User: The target is the SMC-Scp complex subunit ScpB from Gammaproteobacteria.

Target sequence: MNAPDTRNLVEAALLGAGRPLNMTQLLNLFDPLEKVGEDEVLKALGDLERDYAGREIELKEVAGGWRVQTGGAAAERLAKLERFRPPRFSRALLESLAAIAYRQPITRAEIEELRGVRLSGHIMRTLMERNWIEVVGHRETPGRPALYGTTGDFMDYFGLKRLDDLPSAGEFASPDDAPAAAPPGSGSPDASDGAGERVAGLFDMGSDPGEIDPAPD

Starting minibinder: SPNFRALIELAHYVFLFMLRELKKKAKGKDKEKKEEVRREERRMLANILSFLAKTSGISIKSAEEALLSFIENNDDDDDEEEEEEKKKKKK

Predicted complex (target, then binder):
């Protein structure tokens, strides 16, 4: 099979699948007599990536493989169409998900301790039903509570290739060791200094003592 | 496509999670410690923006604009959590 036919079939599969496709799945598109191997598929993916350059669609590699998706720059405009508007998730759900992502394997009681509030069964059910978290074991304490961790579906949904793509916890790190977080941001960028302060100022609206400018005691 | 908004939401709450832990450690009076905390806040935010930019394939400036827009449209959720904490403290 020639390179243009390979690229066109790979593109059709990625657009039609509705989910990421890995190398094994892409190779299964082809009869053995067509002599299409990994190198030919990788070339096709590279050609597609180049074809999409400067367009509002992109080829993305995530944990589950490759997919064609709309680019981040188009997202605000596309959200004006109801069918492109993603579901909104509660703060409690996303904070719980972040706690699991950074401290896995972790029990329900430990998540509650980190967040300082009780964890609703609805939040855990939603995370489990979406297959964003799973039971990865049990702690050997009385009751043998379940230990939770994130899944490949979590990584696919949020556009991650691997868990290490999450931002580094850095030296401020929790009291416990959180070395699993990837260190892609080693944390000495000089980019966006002024911009970063504007965003940080928006986050600094707490009622907690310990704000940037706490009242003197 | 549905992942860009979700990625911004995740980045927002990851940053809030990290910021709360940092401020717990910085509860105190030392000006030098407070300056160190502000430096670390800027580092964390730079890491979050780099993550968002890299994962979305956009510039750091565009990532910042997207995060700011999301926060302004969703700051009610943050106020709600702070009100719950205040209610707990009053009891």
């Amino acid at each position: 099979m020639n390179a243009p036919d390979t690229r066109n079939l790979v593109e059709a599969a990625l657009l039609g699948a509705g989910r990421p496709l890995n190398m094994t799945q892409l190779l299964n598109l082809f009869d053995p007599l067509e002599k299409v191997g990994e190198d030919e598929v990788l070339k096709a993916l590279g050609d597609l990536e180049r074809d999409y350059a400067g367009r509002e669609i992109e080829l993305k590699e995530v944990a589950g493989g490759w997919r064609v998706q709309t680019g981040g720059a188009a997202a605000e405009r596309l959200a004006k169409l109801e069918r492109f508007r993603p579901p909104r998730f509660s703060r409690a759900l996303l904070e719980s998900l972040a706690a699991i992502a950074y401290r896995q394997p972790i029990t329900r009681a430990e998540i509650e301790e980190l967040r300082g509030v009780r964890l609703s069964g609805h939040i855990m059910r939603t995370l489990m039903e979406r297959n964003w978290i799973e039971v990865v074991g049990h702690r050997e304490t009385p009751g043998r509570p379940a230990l939770y961790g994130t899944t490949g579906d979590f990584m696919d949904y949020f556009g991650l290739k691997r868990l290490d793509d999450l931002p580094s916890a850095g030296e401020f790190a929790s009291p416990d060791d959180a070395p699993a977080a990837a260190p892609p941001g080693s944390g000495s960028p000089d980019a966006s200094d002024g911009a970063g302060e504007r965003v940080a100022g928006l986050f600094d609206m707490g009622s907690d003592p310990g704000e940037i400018d706490p009242a003197p005691d | 496509s549905p992942n860009f908004r979700a990625l911004i939401e995740l980045a927002h709450y990851v940053f809030l999670f990290m910021l709360r832990e940092l401020k717990k450690k910085a509860k105190g009076k030392d000006k030098e410690k407070k300056e160190e905390v502000r430096r670390e806040e800027r580092r964390m935010l730079a890491n979050i923006l780099s993550f968002l930019a890299k994962t979305s394939g956009i510039s750091i400036k565009s990532a910042e604009e997207a995060l700011l827009s999301f926060i302004e449209n969703n700051d009610d959720d943050d106020d709600e959590e702070e009100e719950e904490e205040k209610k707990k403290k009053k009891k």

Model: Every structure and binding effect here comes from computation, not experiment.

User: In the first trial, binder A6 touches target Y157 and F158, and binder I71 touches target F203. What happens to binding with A6→E and I71→V?

Model: Predicted binding gets much weaker, so the starting design remains the current lead. The variant cannot be placed reliably. A charge beside aromatic rings may be costly, as may shortening I71.

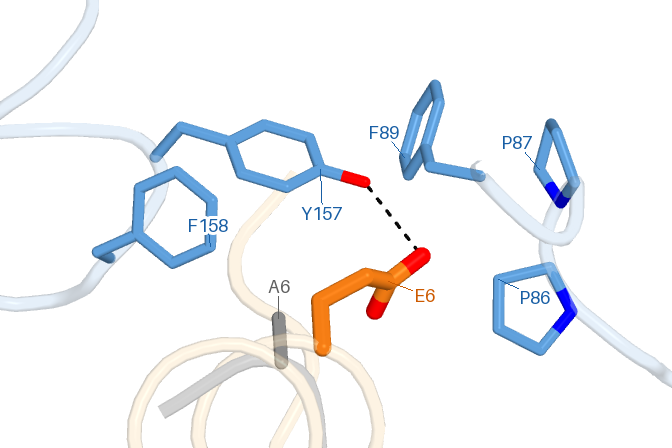
A6→E near target F89, Y157 and F158, with old side chains gray, new ones orange and target residues blue. Dashes in these pictures mark polar contacts in a single prediction; the text follows the consensus of the predictions, so the two can differ.

User: Imagine M18→Q and E40→M. M18 rests against target Y102, P167, A169 and F172, while E40 grazes target E171 and F172. How would affinity compare?

Model: Predicted affinity is comparable, so neither is kept. In a shifted pose, Q18 hydrogen-bonds to target Y102 and the P167 backbone, and M40 meets target F172 and P175. These gains may offset lost methionine packing.

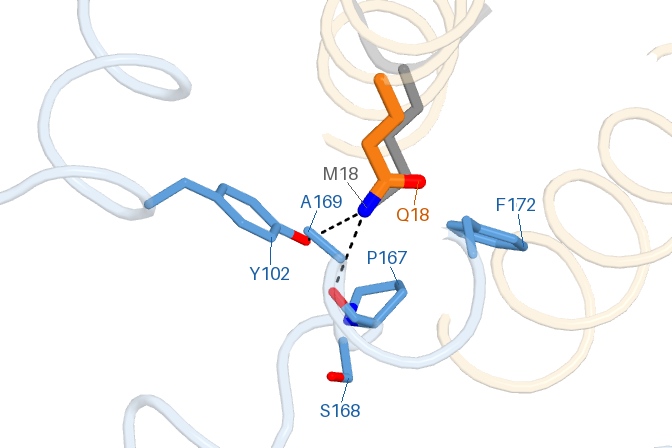
M18→Q beside target Y102, P167, A169 and F172.

User: E9 touches target L94, and L10 touches target F154 and F158. Explain briefly how E9→L with L10→V changes binding.

Model: The pair sharply erodes predicted binding and is dropped. No dependable pose emerges. Valine is shorter and less helix-friendly than leucine, which might matter, but E9→L could also be responsible.

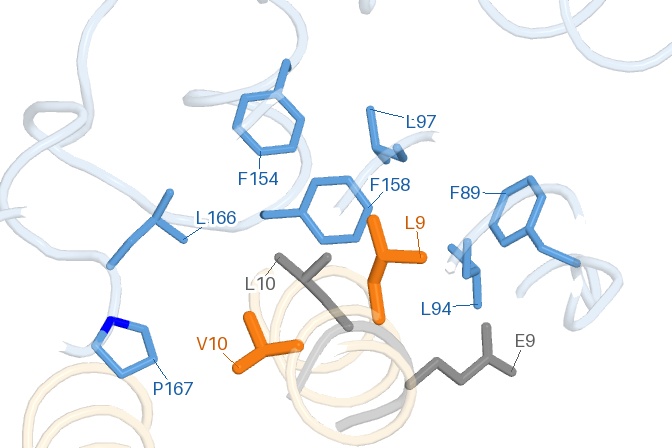
E9→L and L10→V laid onto the earlier pose, near target L94, F154 and F158.

User: P2, in the opening loop, has no steady partner, and E40 skims target E171 and F172. Is P2→F with E40→M worth synthesizing for tighter binding?

Model: Likely yes: predicted binding improves, and this becomes the current lead. The pose shifts, F2 lies against target Q69, and M40 only brushes target E171. Binder K54 and S56 gain backbone hydrogen bonds to target K60 and G72. The ring plausibly adds useful surface, though neither mutation is isolated.

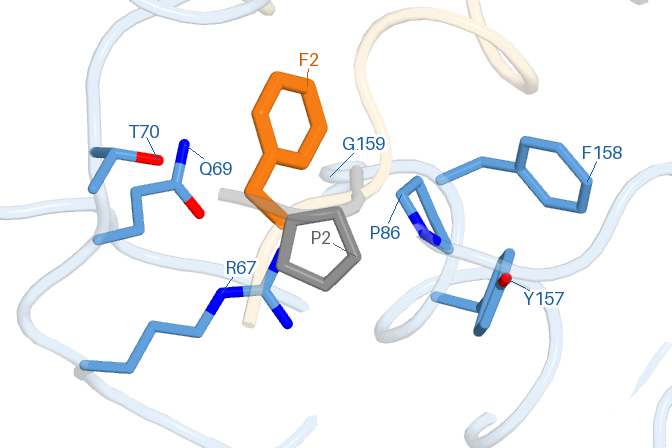
P2→F near target Q69, F158 and G159.

User: What happens with E9→D and L67→M? E9 contacts target L94, and L67 grazes target V199.

Model: Predicted binding is roughly unchanged, so the current lead stays. The pose shifts, D9 still meets target L94, and M67 has no steady partner. A shorter acid seems tolerable at 9.

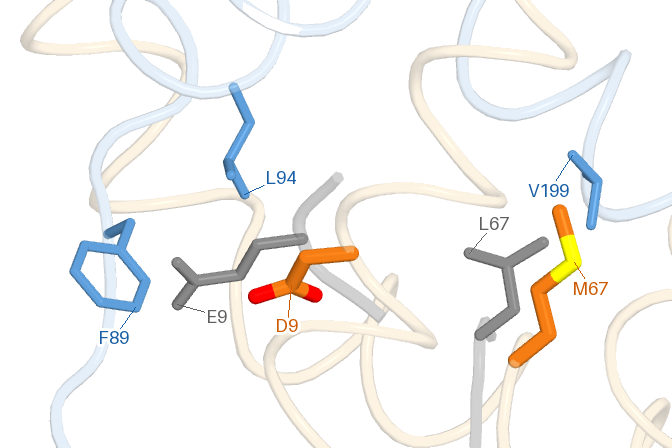
E9→D and L67→M with target L94 and V199.

User: Imagine L22→V and R43→I. L22 has no stable contact, and R43 forms a salt bridge with target E171. How would affinity compare?

Model: Expected affinity is similar, and neither is adopted. V22 brushes target F172, and I43 brushes target G170. The lost salt bridge apparently contributes little.

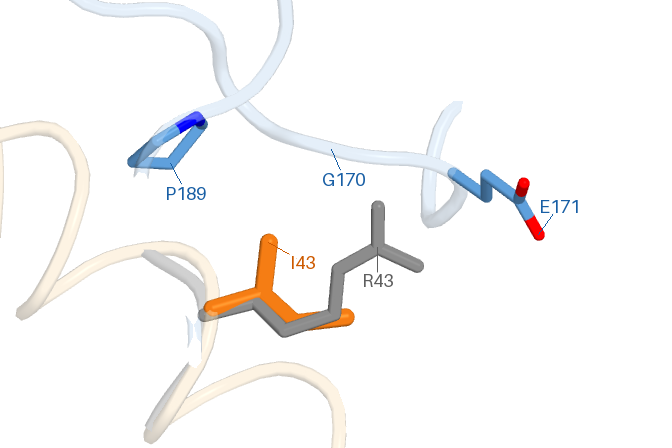
R43→I near target G170 and E171.

User: A6 now sits against target F89, and F17 against target A99 and L114. How do A6→G and F17→R change binding?

Model: They greatly erode predicted binding and are discarded. The pose shifts, G6 only skims target F158, and R17 touches target L114 and hydrogen-bonds to its backbone. Glycine may loosen the first helix, while arginine brings charge close to target R103 and R115.

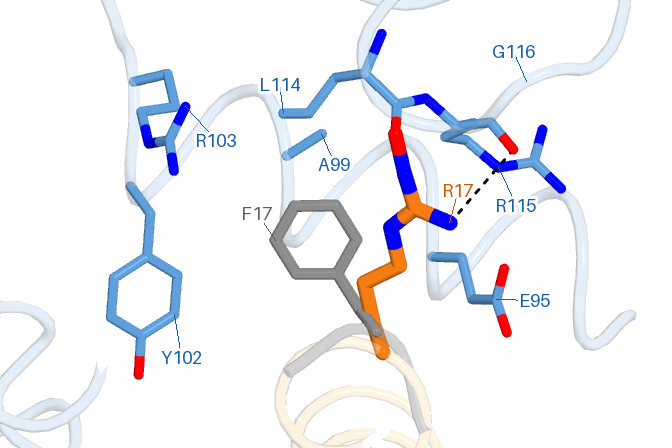
F17→R among target A99, R103, L114 and R115.

User: L7 contacts target F158, while D79 has no steady partner. Is L7→D with D79→L worth making?

Model: No, it is predicted to bind far worse, so the current lead stands. In a shifted pose, D7 grazes target K60, F158 and G159, and L79 finds no partner. Aspartate probably suits the aromatic surface poorly.

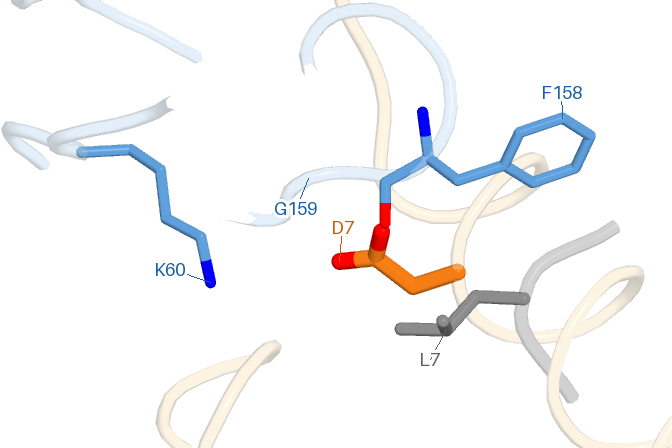
L7→D beside target K60, F158 and G159.

User: H12 touches target F203, and S56 shares a backbone hydrogen bond with target G72. What happens with H12→Y and S56→G?

Model: Predicted binding improves, making this the current lead. Y12 and G56 preserve those contacts, while binder F2 gains target F158 and G159, and binder F15 gains target M205. Tyrosine may cover F203 better, or glycine may allow closer seating; their effects cannot be separated.

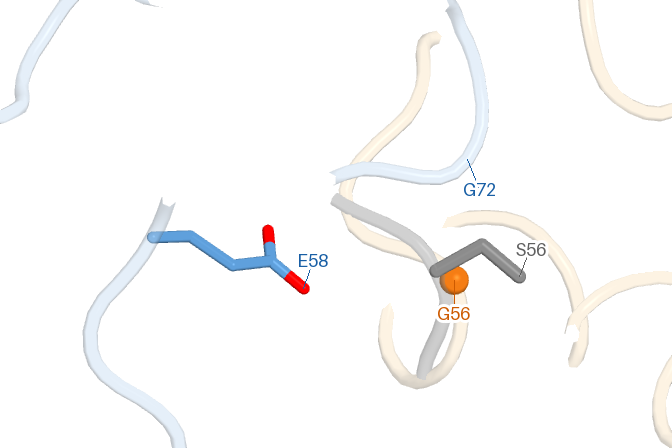
S56→G near target E58 and G72.

User: Imagine K33→G and D77→E, where neither original residue steadily touches the target. How would affinity compare?

Model: Computed affinity is about the same, and neither is retained. The replacements also lack steady contacts, which probably explains the tolerance.

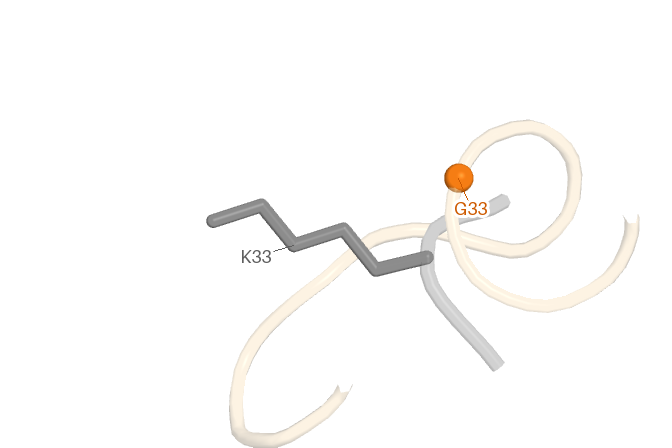
K33→G, with no target residue close enough to draw.

User: F2 lies against target Q69, F158 and G159, and R20 hydrogen-bonds to the backbone of target R115. Explain how F2→Y with R20→Y changes binding.

Model: It strongly erodes predicted binding, so both are dropped. Y2 touches target R67, Q69 and G159 but loses F158. Y20 gives up the hydrogen bond and just brushes target L114. Either loss could matter.

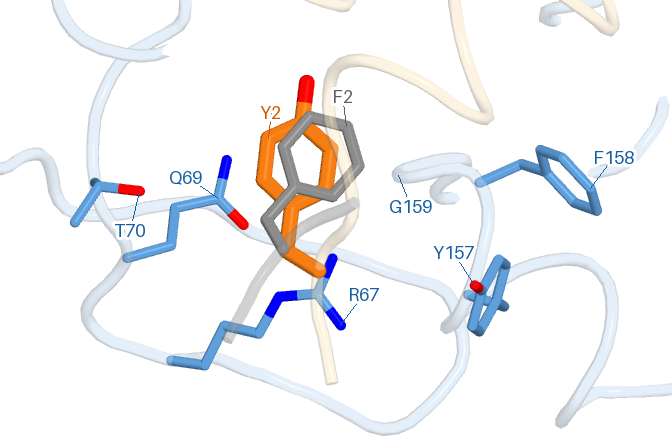
F2→Y among target R67, Q69, F158 and G159.

User: R5 sits near the like charge of target R88, and loop residue G28 has no steady contact. Is R5→F with G28→E worth synthesizing?

Model: No, predicted binding is much worse, and the current lead holds. F5 meets target A75, E76, A79 and P86, while E28 has no partner. The contacts don't explain the decline; losing glycine might strain the binder's loop.

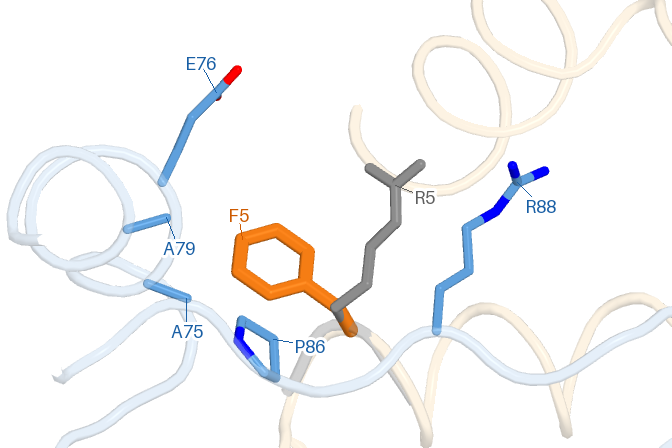
R5→F near target A75, E76, A79, P86 and R88.

User: E64 hydrogen-bonds to the backbone of target G196 and R198, and E72 grazes target L202. What happens with E64→S and E72→D?

Model: Very little is predicted to change, so neither carries forward. The pose shifts, S64 skims target F203, and D72 has no steady contact. Those hydrogen bonds appear dispensable, perhaps because binder F15 and I71 pick up target V199.

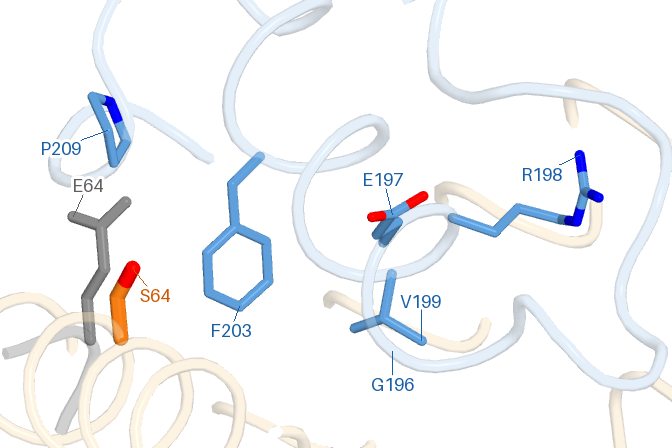
E64→S near target G196, R198 and F203.

User: Imagine K24→R and K27→Y. K24 brushes target L114, and K27 has no regular partner. How would affinity compare?

Model: Modelled affinity is comparable, leaving the current lead in place. Neither replacement makes steady contact, so both positions seem peripheral.

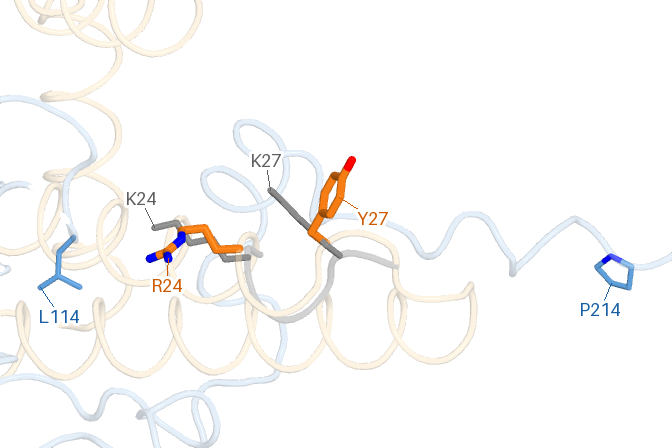
K24→R and K27→Y with target L114 and P214.

User: F4 covers target G72 and A75, and M18 touches target Y102, P167, A169 and F172. How do F4→A and M18→E change binding?

Model: They erode predicted binding and are set aside. The pose shifts, A4 hardly reaches its partners, and E18 keeps only target Y102 and A169. Since glutamine at 18 seemed tolerable, the charge or the missing F4 ring may be responsible.

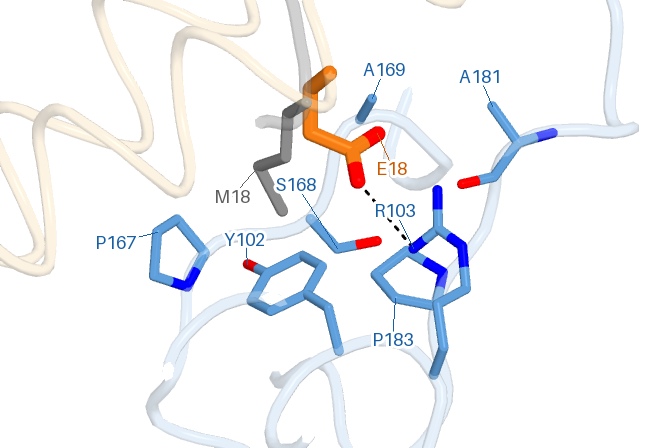
M18→E near target Y102, P167 and A169.

User: F2 contacts target Q69, F158 and G159, while S50 has no steady partner. Is F2→E with S50→A worth making?

Model: No, it is expected to bind worse, so it is not kept. E2 only grazes target F84, P86 and Y157, A50 makes no steady contact, and binder N3 loses its hydrogen bond to target Y157. Losing the ring is the likelier cause.

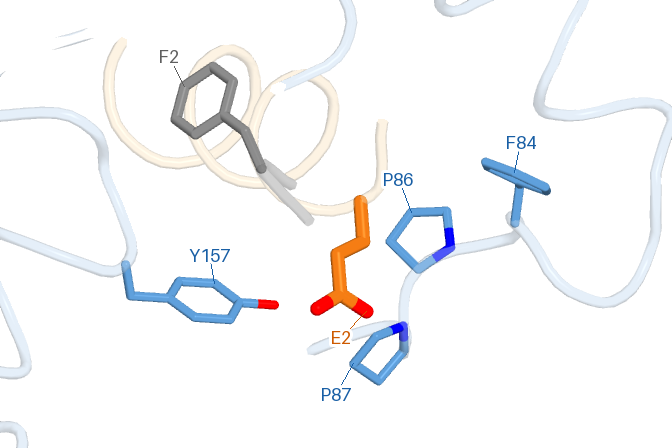
F2→E near target F84, P86 and Y157, with the old binder laid onto the new pose.

User: F51 nestles against target L160, D165, L166 and P167, and D78 has no steady contact. What happens with F51→H and D78→S?

Model: Predicted binding gets far weaker, and both are dropped. In a shifted pose, H51 hydrogen-bonds to the backbone of target D165 but loses L160, while S78 remains unpartnered. A smaller, polar ring probably fills this hydrophobic patch less well.

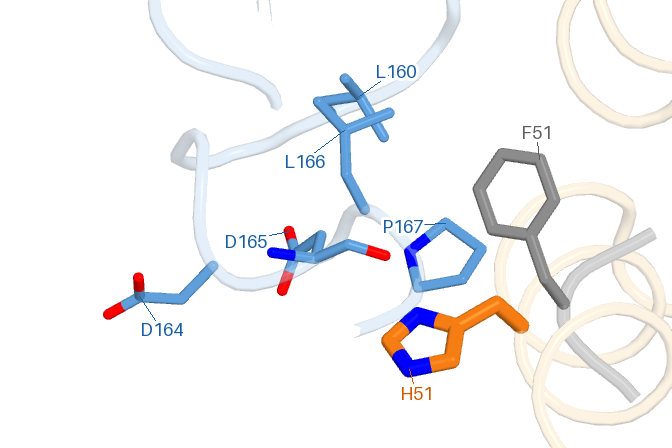
F51→H among target L160, D165, L166 and P167.

User: Which design is best overall?

Model: The one carrying P2→F, H12→Y, E40→M and S56→G, which is predicted to bind far better than the start, with a confidently modelled interface.

Final sequence: SFNFRALIELAYYVFLFMLRELKKKAKGKDKEKKEEVRRMERRMLANILSFLAKTGGISIKSAEEALLSFIENNDDDDDEEEEEEKKKKKK

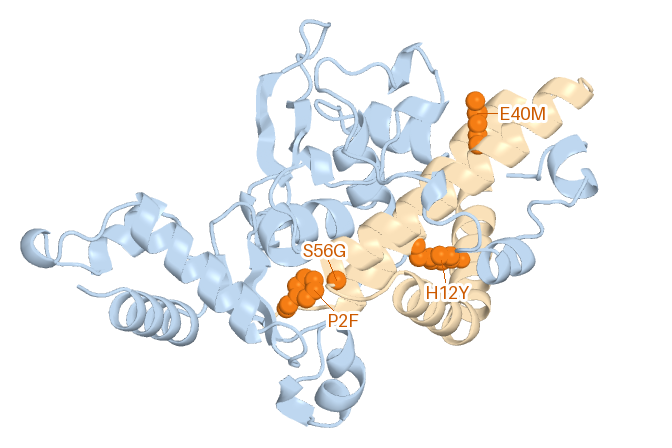
The final complex, with the target pale blue, the binder pale orange and side chains that differ from the start as orange spheres.

User: What does this target want from a binder?

Model: The predictions favor broad hydrophobic coverage, though paired mutations leave individual contributions uncertain. Near the binder's N-terminus, that means phenylalanine at 2 against target Q69, F158 and G159, and at 4 over target G72 and A75. Alanine at 6 and leucines at 7 and 10 suit the region around target F158.

Further along, they favor binder Y12 against target F203, F17 against target A99 and Y102, an uncharged residue at 18, and F51 against target L160, L166 and P167. Binder R20 and G56 supply hydrogen bonds to the target's backbone.

Avoid charges at binder positions 2, 6, 7, 17 and 18, and be wary of trading hydrophobic packing for a hydrogen bond at 17 or 51. Binder positions 24, 27, 33, 43, 64 and 77 look more forgiving.